User: My target is an anti-sigma factor antagonist from Flammeovirga: MEYKIENIDNVTVINVTGFLDANTSSILDEKIHILITKEGHTKVILNLKDVTYMSSSRLRIFLSASKEMQNVDGKFVVCNANDTIKDIVKMSGFDMIVELKDTLEDSLEIVK

The starting design is a 63-residue minibinder: SDEEEMKARLRKMLAKSKRIVEMLKTLVRRSKEAGDKKAFAAYTRILKALKEIVVFLKEYLAQ

The two are predicted to dock like this:
């Protein structure tokens, strides 16, 4: 798993590539925590376009990031999730907690 | 408080997830009986994922 961070109009975009498993998800979770709680980022998009695999237990990252962002009255959005992840989020009710958009453009529109 | 608001949302999510788990158990069984291997695999994967989420939510709310 690799990630690259870019800034677009005061929005932090985390572009994730590859596998989100137990080891790699802890690295991403810690980075998101630092961005929100230590570096004061209040608009963060997690872009899953190039994620090839993500286990359902990794949805914990979404809850953790959403909770931390709510505490600072910011916005955390996930985009480009594959159909399996979208199904799980919708069926589990995670969409009550996590904002999920189809594209990066849609996500940028709601956080600006 | 924001913590109580978050817990209220998680309780609603847990209740919804439990209901969907029971529905998925039925879909897994019916797709297996029908010989629909693609549907069976998809429902089984989603069921496993949702059960893990139910366990996580129960543990989180018990704190």
């Amino acid at each position: 798993m690799e990630y690259k961070i870019e800034n677009i109009d005061n929005v932090t975009v985390i572009n994730v590539t590859g596998f989100l498993d137990a080891n790699t998800s802890s690295i991403l979770d810690e980075k998101i925590h630092i961005l929100i709680t230590k570096e004061g980022h209040t608009k963060v998009i997690l872009n899953l376009k190039d994620v090839t695999y993500m286990s359902s237990s990794r949805l914990r990252i979404f809850l953790s990031a959403s909770k931390e962002m709510q505490n600072v009255d910011g916005k955390f959005v996930v985009c480009n999730a594959n159909d399996t992840i979208k199904d799980i989020v919708k069926m589990s009710g995670f969409d009550m907690i996590v904002e999920l958009k189809d594209t990066l453009e849609d996500s940028l529109e709601i956080v600006k | 408080s924001d913590e109580e608001e978050m817990k209220a949302r998680l309780r609603k999510m847990l209740a919804k997830s439990k209901r969907i788990v029971e529905m998925l158990k039925t879909l897994v069984r019916r797709s297996k009986e029908a010989g629909d291997k693609k549907a069976f695999a998809a429902y089984t994967r989603i069921l496993k994922a949702l059960k893990e989420i139910v366990v996580f939510l129960k543990e989180y709310l018990a704190q």

How does it sit on the target?

Advisor: It has no reliably predicted placement. Structures and binding changes alike are computed here, not measured in a laboratory. Each design alters the template, meaning the best binder so far.

User: Is it correct to say that p.Leu10Val with p.Ser17Thr outperforms the start?

Advisor: Both positions lie in helix 1, with no dependable contacts beforehand. The design is predicted to bind far better and becomes the template. Val10 grazes target Leu63, and Thr17 hydrogen-bonds to the backbone of target Ser92. That bond may anchor the helix, though either change could be responsible.

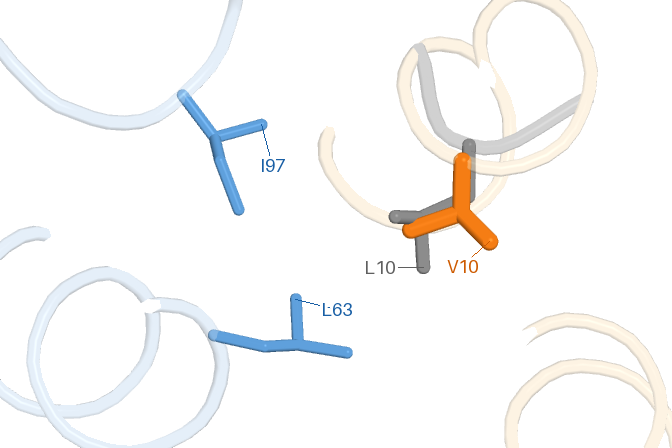
The p.Leu10Val change, old side chain gray and new orange, with target Leu63 and Ile97 in blue. These views use one predicted model apiece and draw its polar contacts as dashes; some don't hold up in repeat predictions, and the text doesn't count them.

User: Assess whether p.Glu5Asp with p.Ile53Arg damages binding.

Advisor: Glu5 brushes target Gln70, while Ile53, in helix 2, rests against target Ser92. Predicted binding suffers greatly, and the placement becomes uncertain. Burying arginine's charge is a plausible cause.

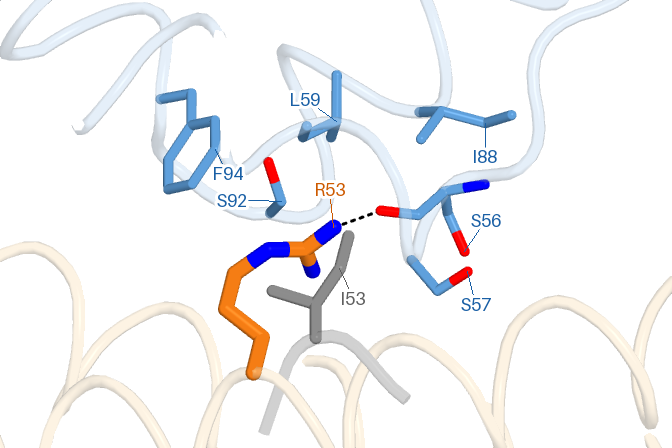
The p.Ile53Arg change near target Ser56, Ser92 and Phe94.

User: Explain what p.Thr17Asn does to binding.

Advisor: Thr17 bonds to the backbone of target Ser92. The change sharply impairs predicted binding. Asn17 keeps the bond, but Arg9 loses target Ile97 and Lys16 loses target Met91, suggesting that threonine's shape also matters.

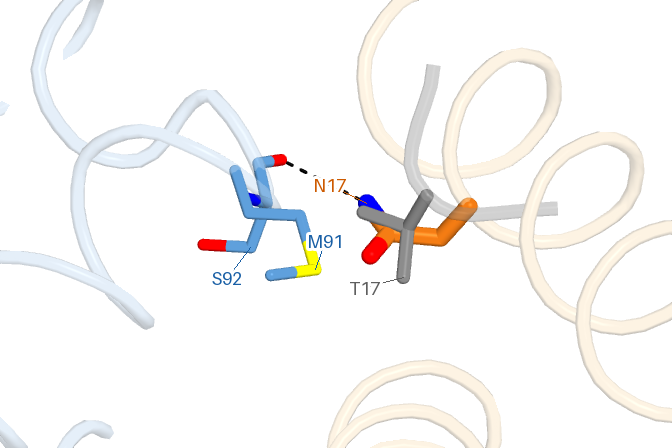
The p.Thr17Asn change beside target Met91 and Ser92.

User: Do p.Asp2Lys, p.Met13Ile and p.Phe56Tyr together outperform the template?

Advisor: Asp2 meets target Gln70; Met13 covers target Gly93, Phe94 and Ile97; Phe56 contacts target Arg60, Leu63 and Phe94. The design is predicted to underperform badly. Lys2 gains a salt bridge to target Asp73, but Tyr56 loses target Phe94, and Lys16 loses its backbone bond to target Lys90. Branched Ile13 touches more residues, yet may displace its helix.

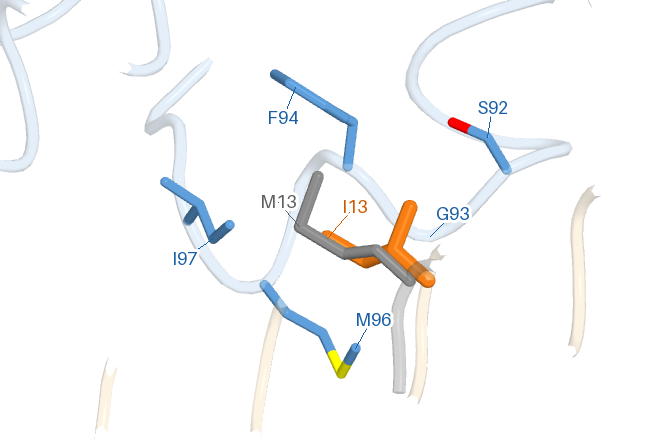
The p.Met13Ile change near target Gly93, Phe94 and Ile97.

User: Does p.Thr17Trp with p.Ala49Leu damage binding?

Advisor: Thr17 bonds to target Ser92, and Ala49's backbone to target Ser56. Modelled binding suffers severely, leaving no trustworthy placement. Both replacements are larger and may not fit.

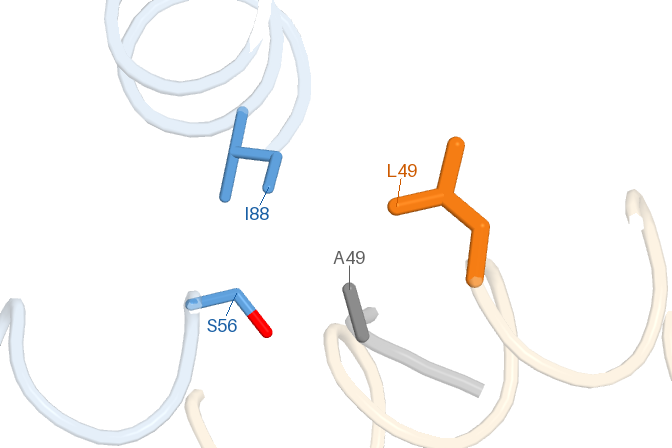
The p.Ala49Leu change beside target Ser56 and Ile88.

User: What does p.Met6Arg do?

Advisor: Met6 lies against target Leu63, Lys67 and Ile97. The change impairs predicted binding. Arg6 hydrogen-bonds to target Gln70 but abandons the leucine and isoleucine, which probably prefer a nonpolar partner.

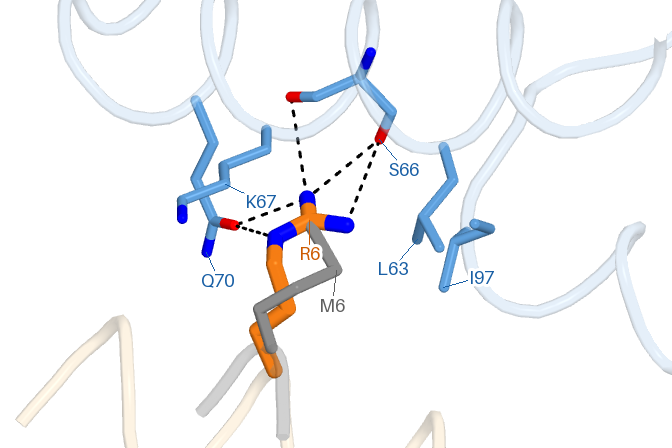
The p.Met6Arg change among target Leu63, Lys67, Gln70 and Ile97.

User: Does p.Asp2Pro with p.Ile53Leu beat the template?

Advisor: Asp2 touches target Gln70, and Ile53 target Ser92. The design falls far short in predicted binding. Pro2 makes little contact, and Leu53 shifts onto target Phe94. Phe56 loses that ring, and Glu59 its salt bridge to target Arg60, so leucine's different branching may unsettle helix 2.

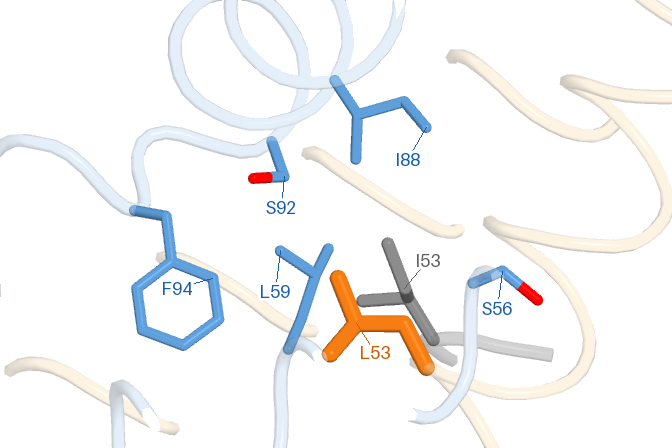
The p.Ile53Leu change near target Ser92 and Phe94.

User: Assess whether p.Arg9Val damages binding.

Advisor: Arg9 leans on target Ile97. Predicted binding improves, making this the template. Val9 contacts target Met96 as well as Ile97, although Lys12 loses its packing against that methionine. A compact, uncharged side chain seems to suit this greasy patch.

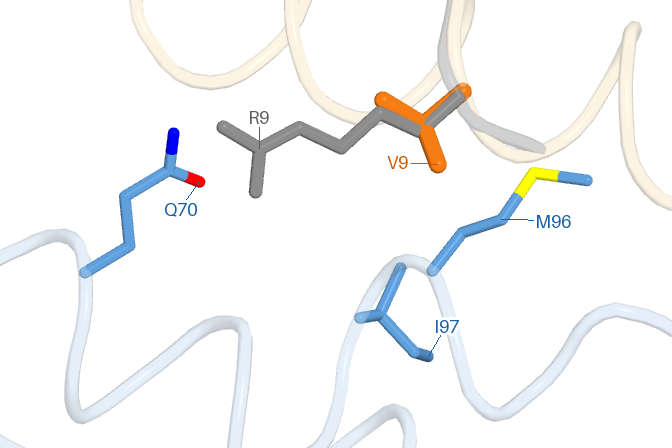
The p.Arg9Val change beside target Met96 and Ile97.

User: Explain what p.Phe56Leu, p.Leu57Ile and p.Tyr60Phe do together.

Advisor: Phe56 spans target Arg60, Leu63 and Phe94; Leu57 meets target Phe94; Tyr60 meets target Leu63. The combination impairs computed binding. Leu56 and Phe60 keep those partners, but Ile57 loses steady contact and Glu3 loses its salt bridge to target Lys67. These losses may explain the decline.

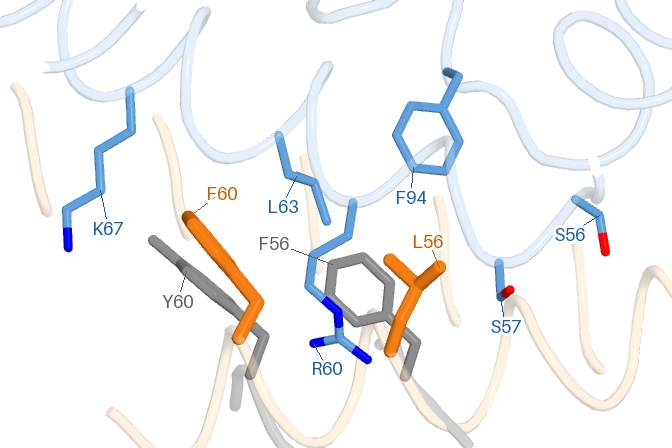
The p.Phe56Leu and p.Tyr60Phe changes near target Arg60, Leu63 and Phe94.

User: Is p.Thr17Val with p.Phe56Trp better than the template?

Advisor: Thr17 bonds to target Ser92, and Phe56 spans target Arg60, Leu63 and Phe94. Predicted binding is far worse. Val17 has no hydroxyl for the bond, Trp56 loses target Leu63, and Leu57 loses target Phe94. Both the missing bond and the bulkier ring could contribute.

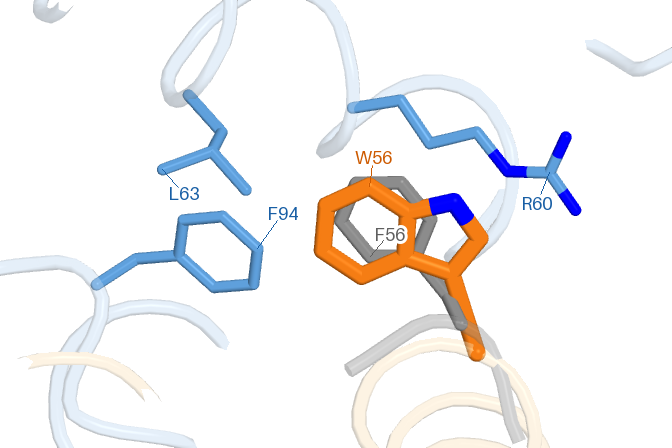
The p.Phe56Trp change among target Arg60, Leu63 and Phe94.

User: Does p.Lys16Glu harm binding?

Advisor: Lys16 hydrogen-bonds to the backbone of target Lys90. Expected binding suffers greatly. Glu16 only skims target Met91, probably because its carboxylate cannot donate a hydrogen bond to a backbone carbonyl.

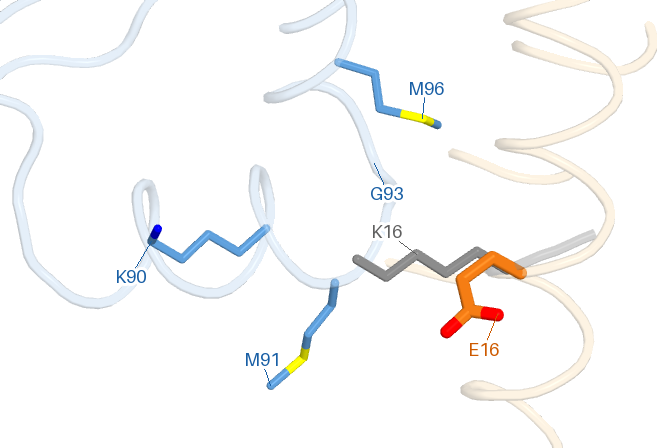
The p.Lys16Glu change beside target Lys90 and Met91.

User: What do p.Glu5Leu, p.Ile53Gln and p.Phe56Glu do?

Advisor: Glu5 grazes target Gln70, Ile53 meets target Ser56 and Ser92, and Phe56 covers target Arg60, Leu63 and Phe94. The changes severely impair predicted binding, and no dependable placement remains. Polar residues at binder positions 53 and 56 likely spoil helix 2's hydrophobic face.

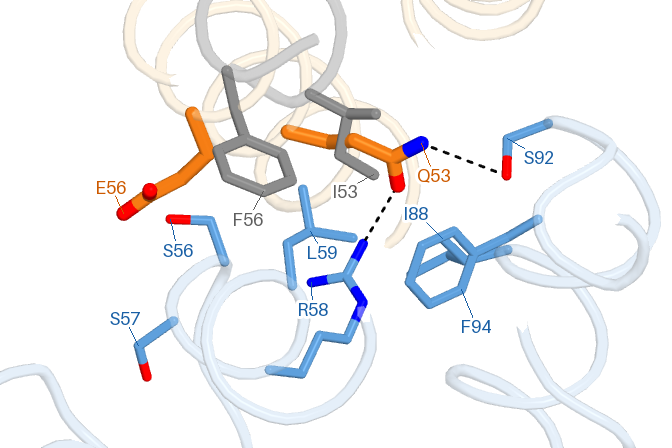
The p.Ile53Gln and p.Phe56Glu changes near target Ser56, Ser92 and Phe94.

User: Is it correct that p.Glu3Asp with p.Met13Ile outperforms the template?

Advisor: Glu3 pairs with target Lys67, and Met13 covers target Gly93, Phe94 and Ile97. The design is predicted to underperform by a wide margin. Asp3 keeps the salt bridge, while Ile13 adds target Ser92 and Met96. Lys16 and Thr17 both lose their bonds to the target backbone, perhaps because isoleucine shifts helix 1.

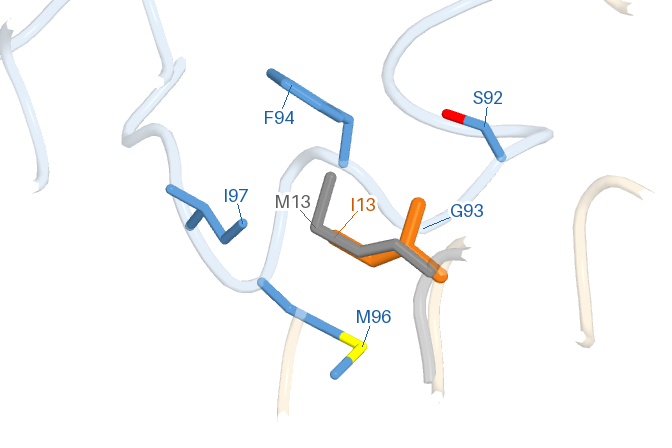
The p.Met13Ile change near target Ser92, Phe94 and Met96.

User: Assess whether p.Asp2Lys, p.Met6Trp and p.Ile46Leu damage binding.

Advisor: Asp2 touches target Gln70, Met6 target Leu63 and Lys67, and Ile46 target Met91. Predicted binding improves, and all three enter the template. Trp6 spreads across target Leu63, Ser66, Lys67, Gln70 and Ile97, Leu46 keeps target Met91, and Lys2 makes only glancing contact. The broad indole ring may supply the gain, though it is not tested alone.

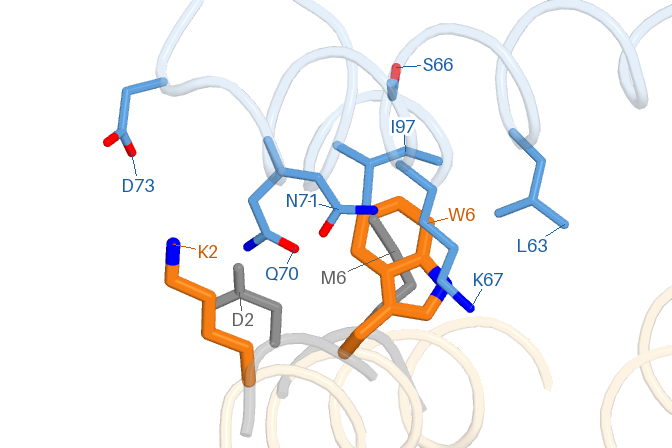
The p.Met6Trp and p.Asp2Lys changes near target Leu63, Lys67, Gln70 and Asp73.

User: Explain the effect of p.Glu3Gln, p.Val9Thr and p.Lys12Arg.

Advisor: Glu3 pairs with target Lys67; Val9 rests on target Met96, which Lys12 brushes. Predicted binding is about unchanged, so the template stays. Gln3 hydrogen-bonds to the same lysine, and Thr9 and Arg12 contact the methionine as before, suggesting tolerance for similar shapes.

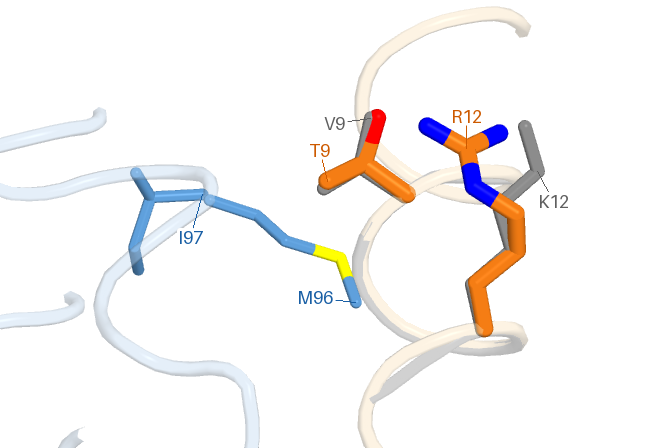
The p.Val9Thr and p.Lys12Arg changes beside target Met96 and Ile97.

User: Does p.Lys16Met with p.Ala49Lys outperform the template?

Advisor: Lys16 bonds to target Lys90 and touches target Met91; Ala49 bonds to target Ser56 and touches target Ile88. The design is predicted to underperform. Met16 moves to target Gly93 and Met96, while Lys49 keeps only target Ile88. The new packing apparently cannot replace the lost hydrogen bonds.

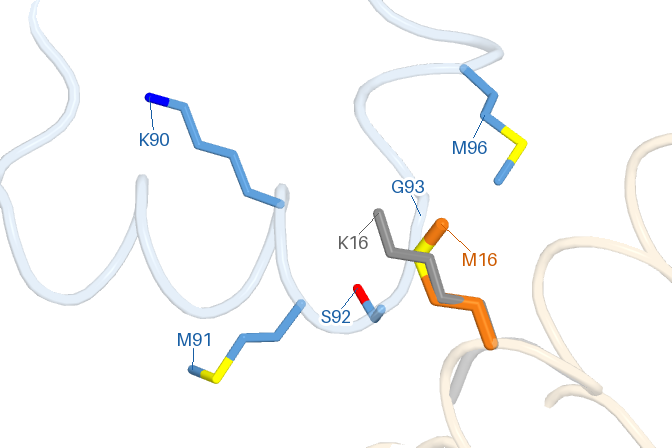
The p.Lys16Met change near target Lys90, Gly93 and Met96.

User: Do p.Trp6Met, p.Met13Ile and p.Ser31Ala damage binding?

Advisor: Trp6 covers the patch around target Leu63 and Lys67, Met13 covers target Gly93, Phe94 and Ile97, and Ser31 has no consistent target partner. Modelled binding suffers greatly. Met6 retains only target Lys67 and Ile97, and Ala31 gains no contact. With Ile13 present, Lys16 and Thr17 again lose their bonds, which probably compounds the reduced packing.

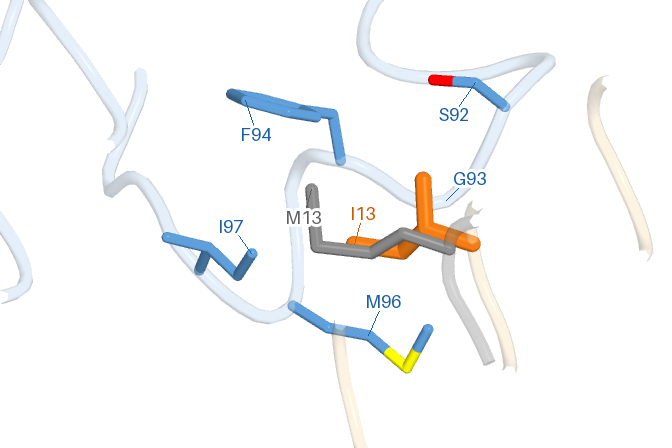
The p.Met13Ile change among target Ser92, Gly93 and Ile97.

User: Which design is best overall?

Advisor: The template carrying p.Asp2Lys, p.Met6Trp, p.Arg9Val, p.Leu10Val, p.Ser17Thr and p.Ile46Leu has a confidently modelled interface and is predicted to bind far better than the start: SKEEEWKAVVRKMLAKTKRIVEMLKTLVRRSKEAGDKKAFAAYTRLLKALKEIVVFLKEYLAQ

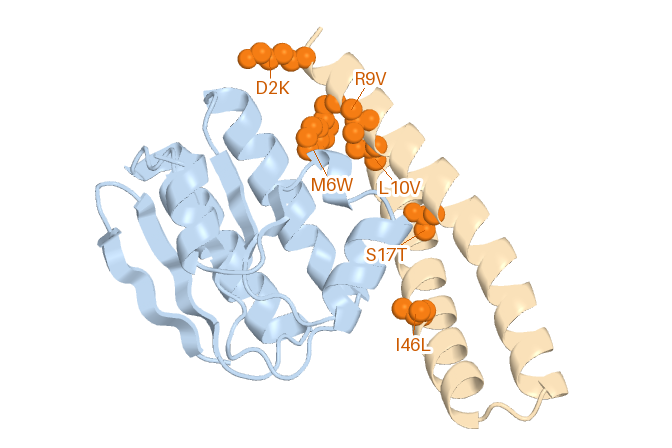
The whole complex, target pale blue and binder pale orange, with side chains that differ from the start as orange spheres.

User: What does this target want from a binder?

Advisor: The predictions favor hydrophobic packing supported by hydrogen bonds to the target backbone. On helix 1, that means broad Trp6 over target Leu63 and Ile97, compact Val9 on target Met96, and unbranched Met13 against target Phe94. Lys16 and Thr17 supply the donors for target Lys90 and Ser92.

On helix 2, they favor Leu46 and Leu50 on target Met91, small Ala49 by target Ile88, Ile53 against target Ser92, and Phe56, Leu57 and Tyr60 across target Leu63 and Phe94.

Single changes argue against Arg6, Glu16 and Asn17 in the binder. Combined changes, less decisively, argue against Ile13, bulk at positions 17 and 49, and charge at 53 and 56.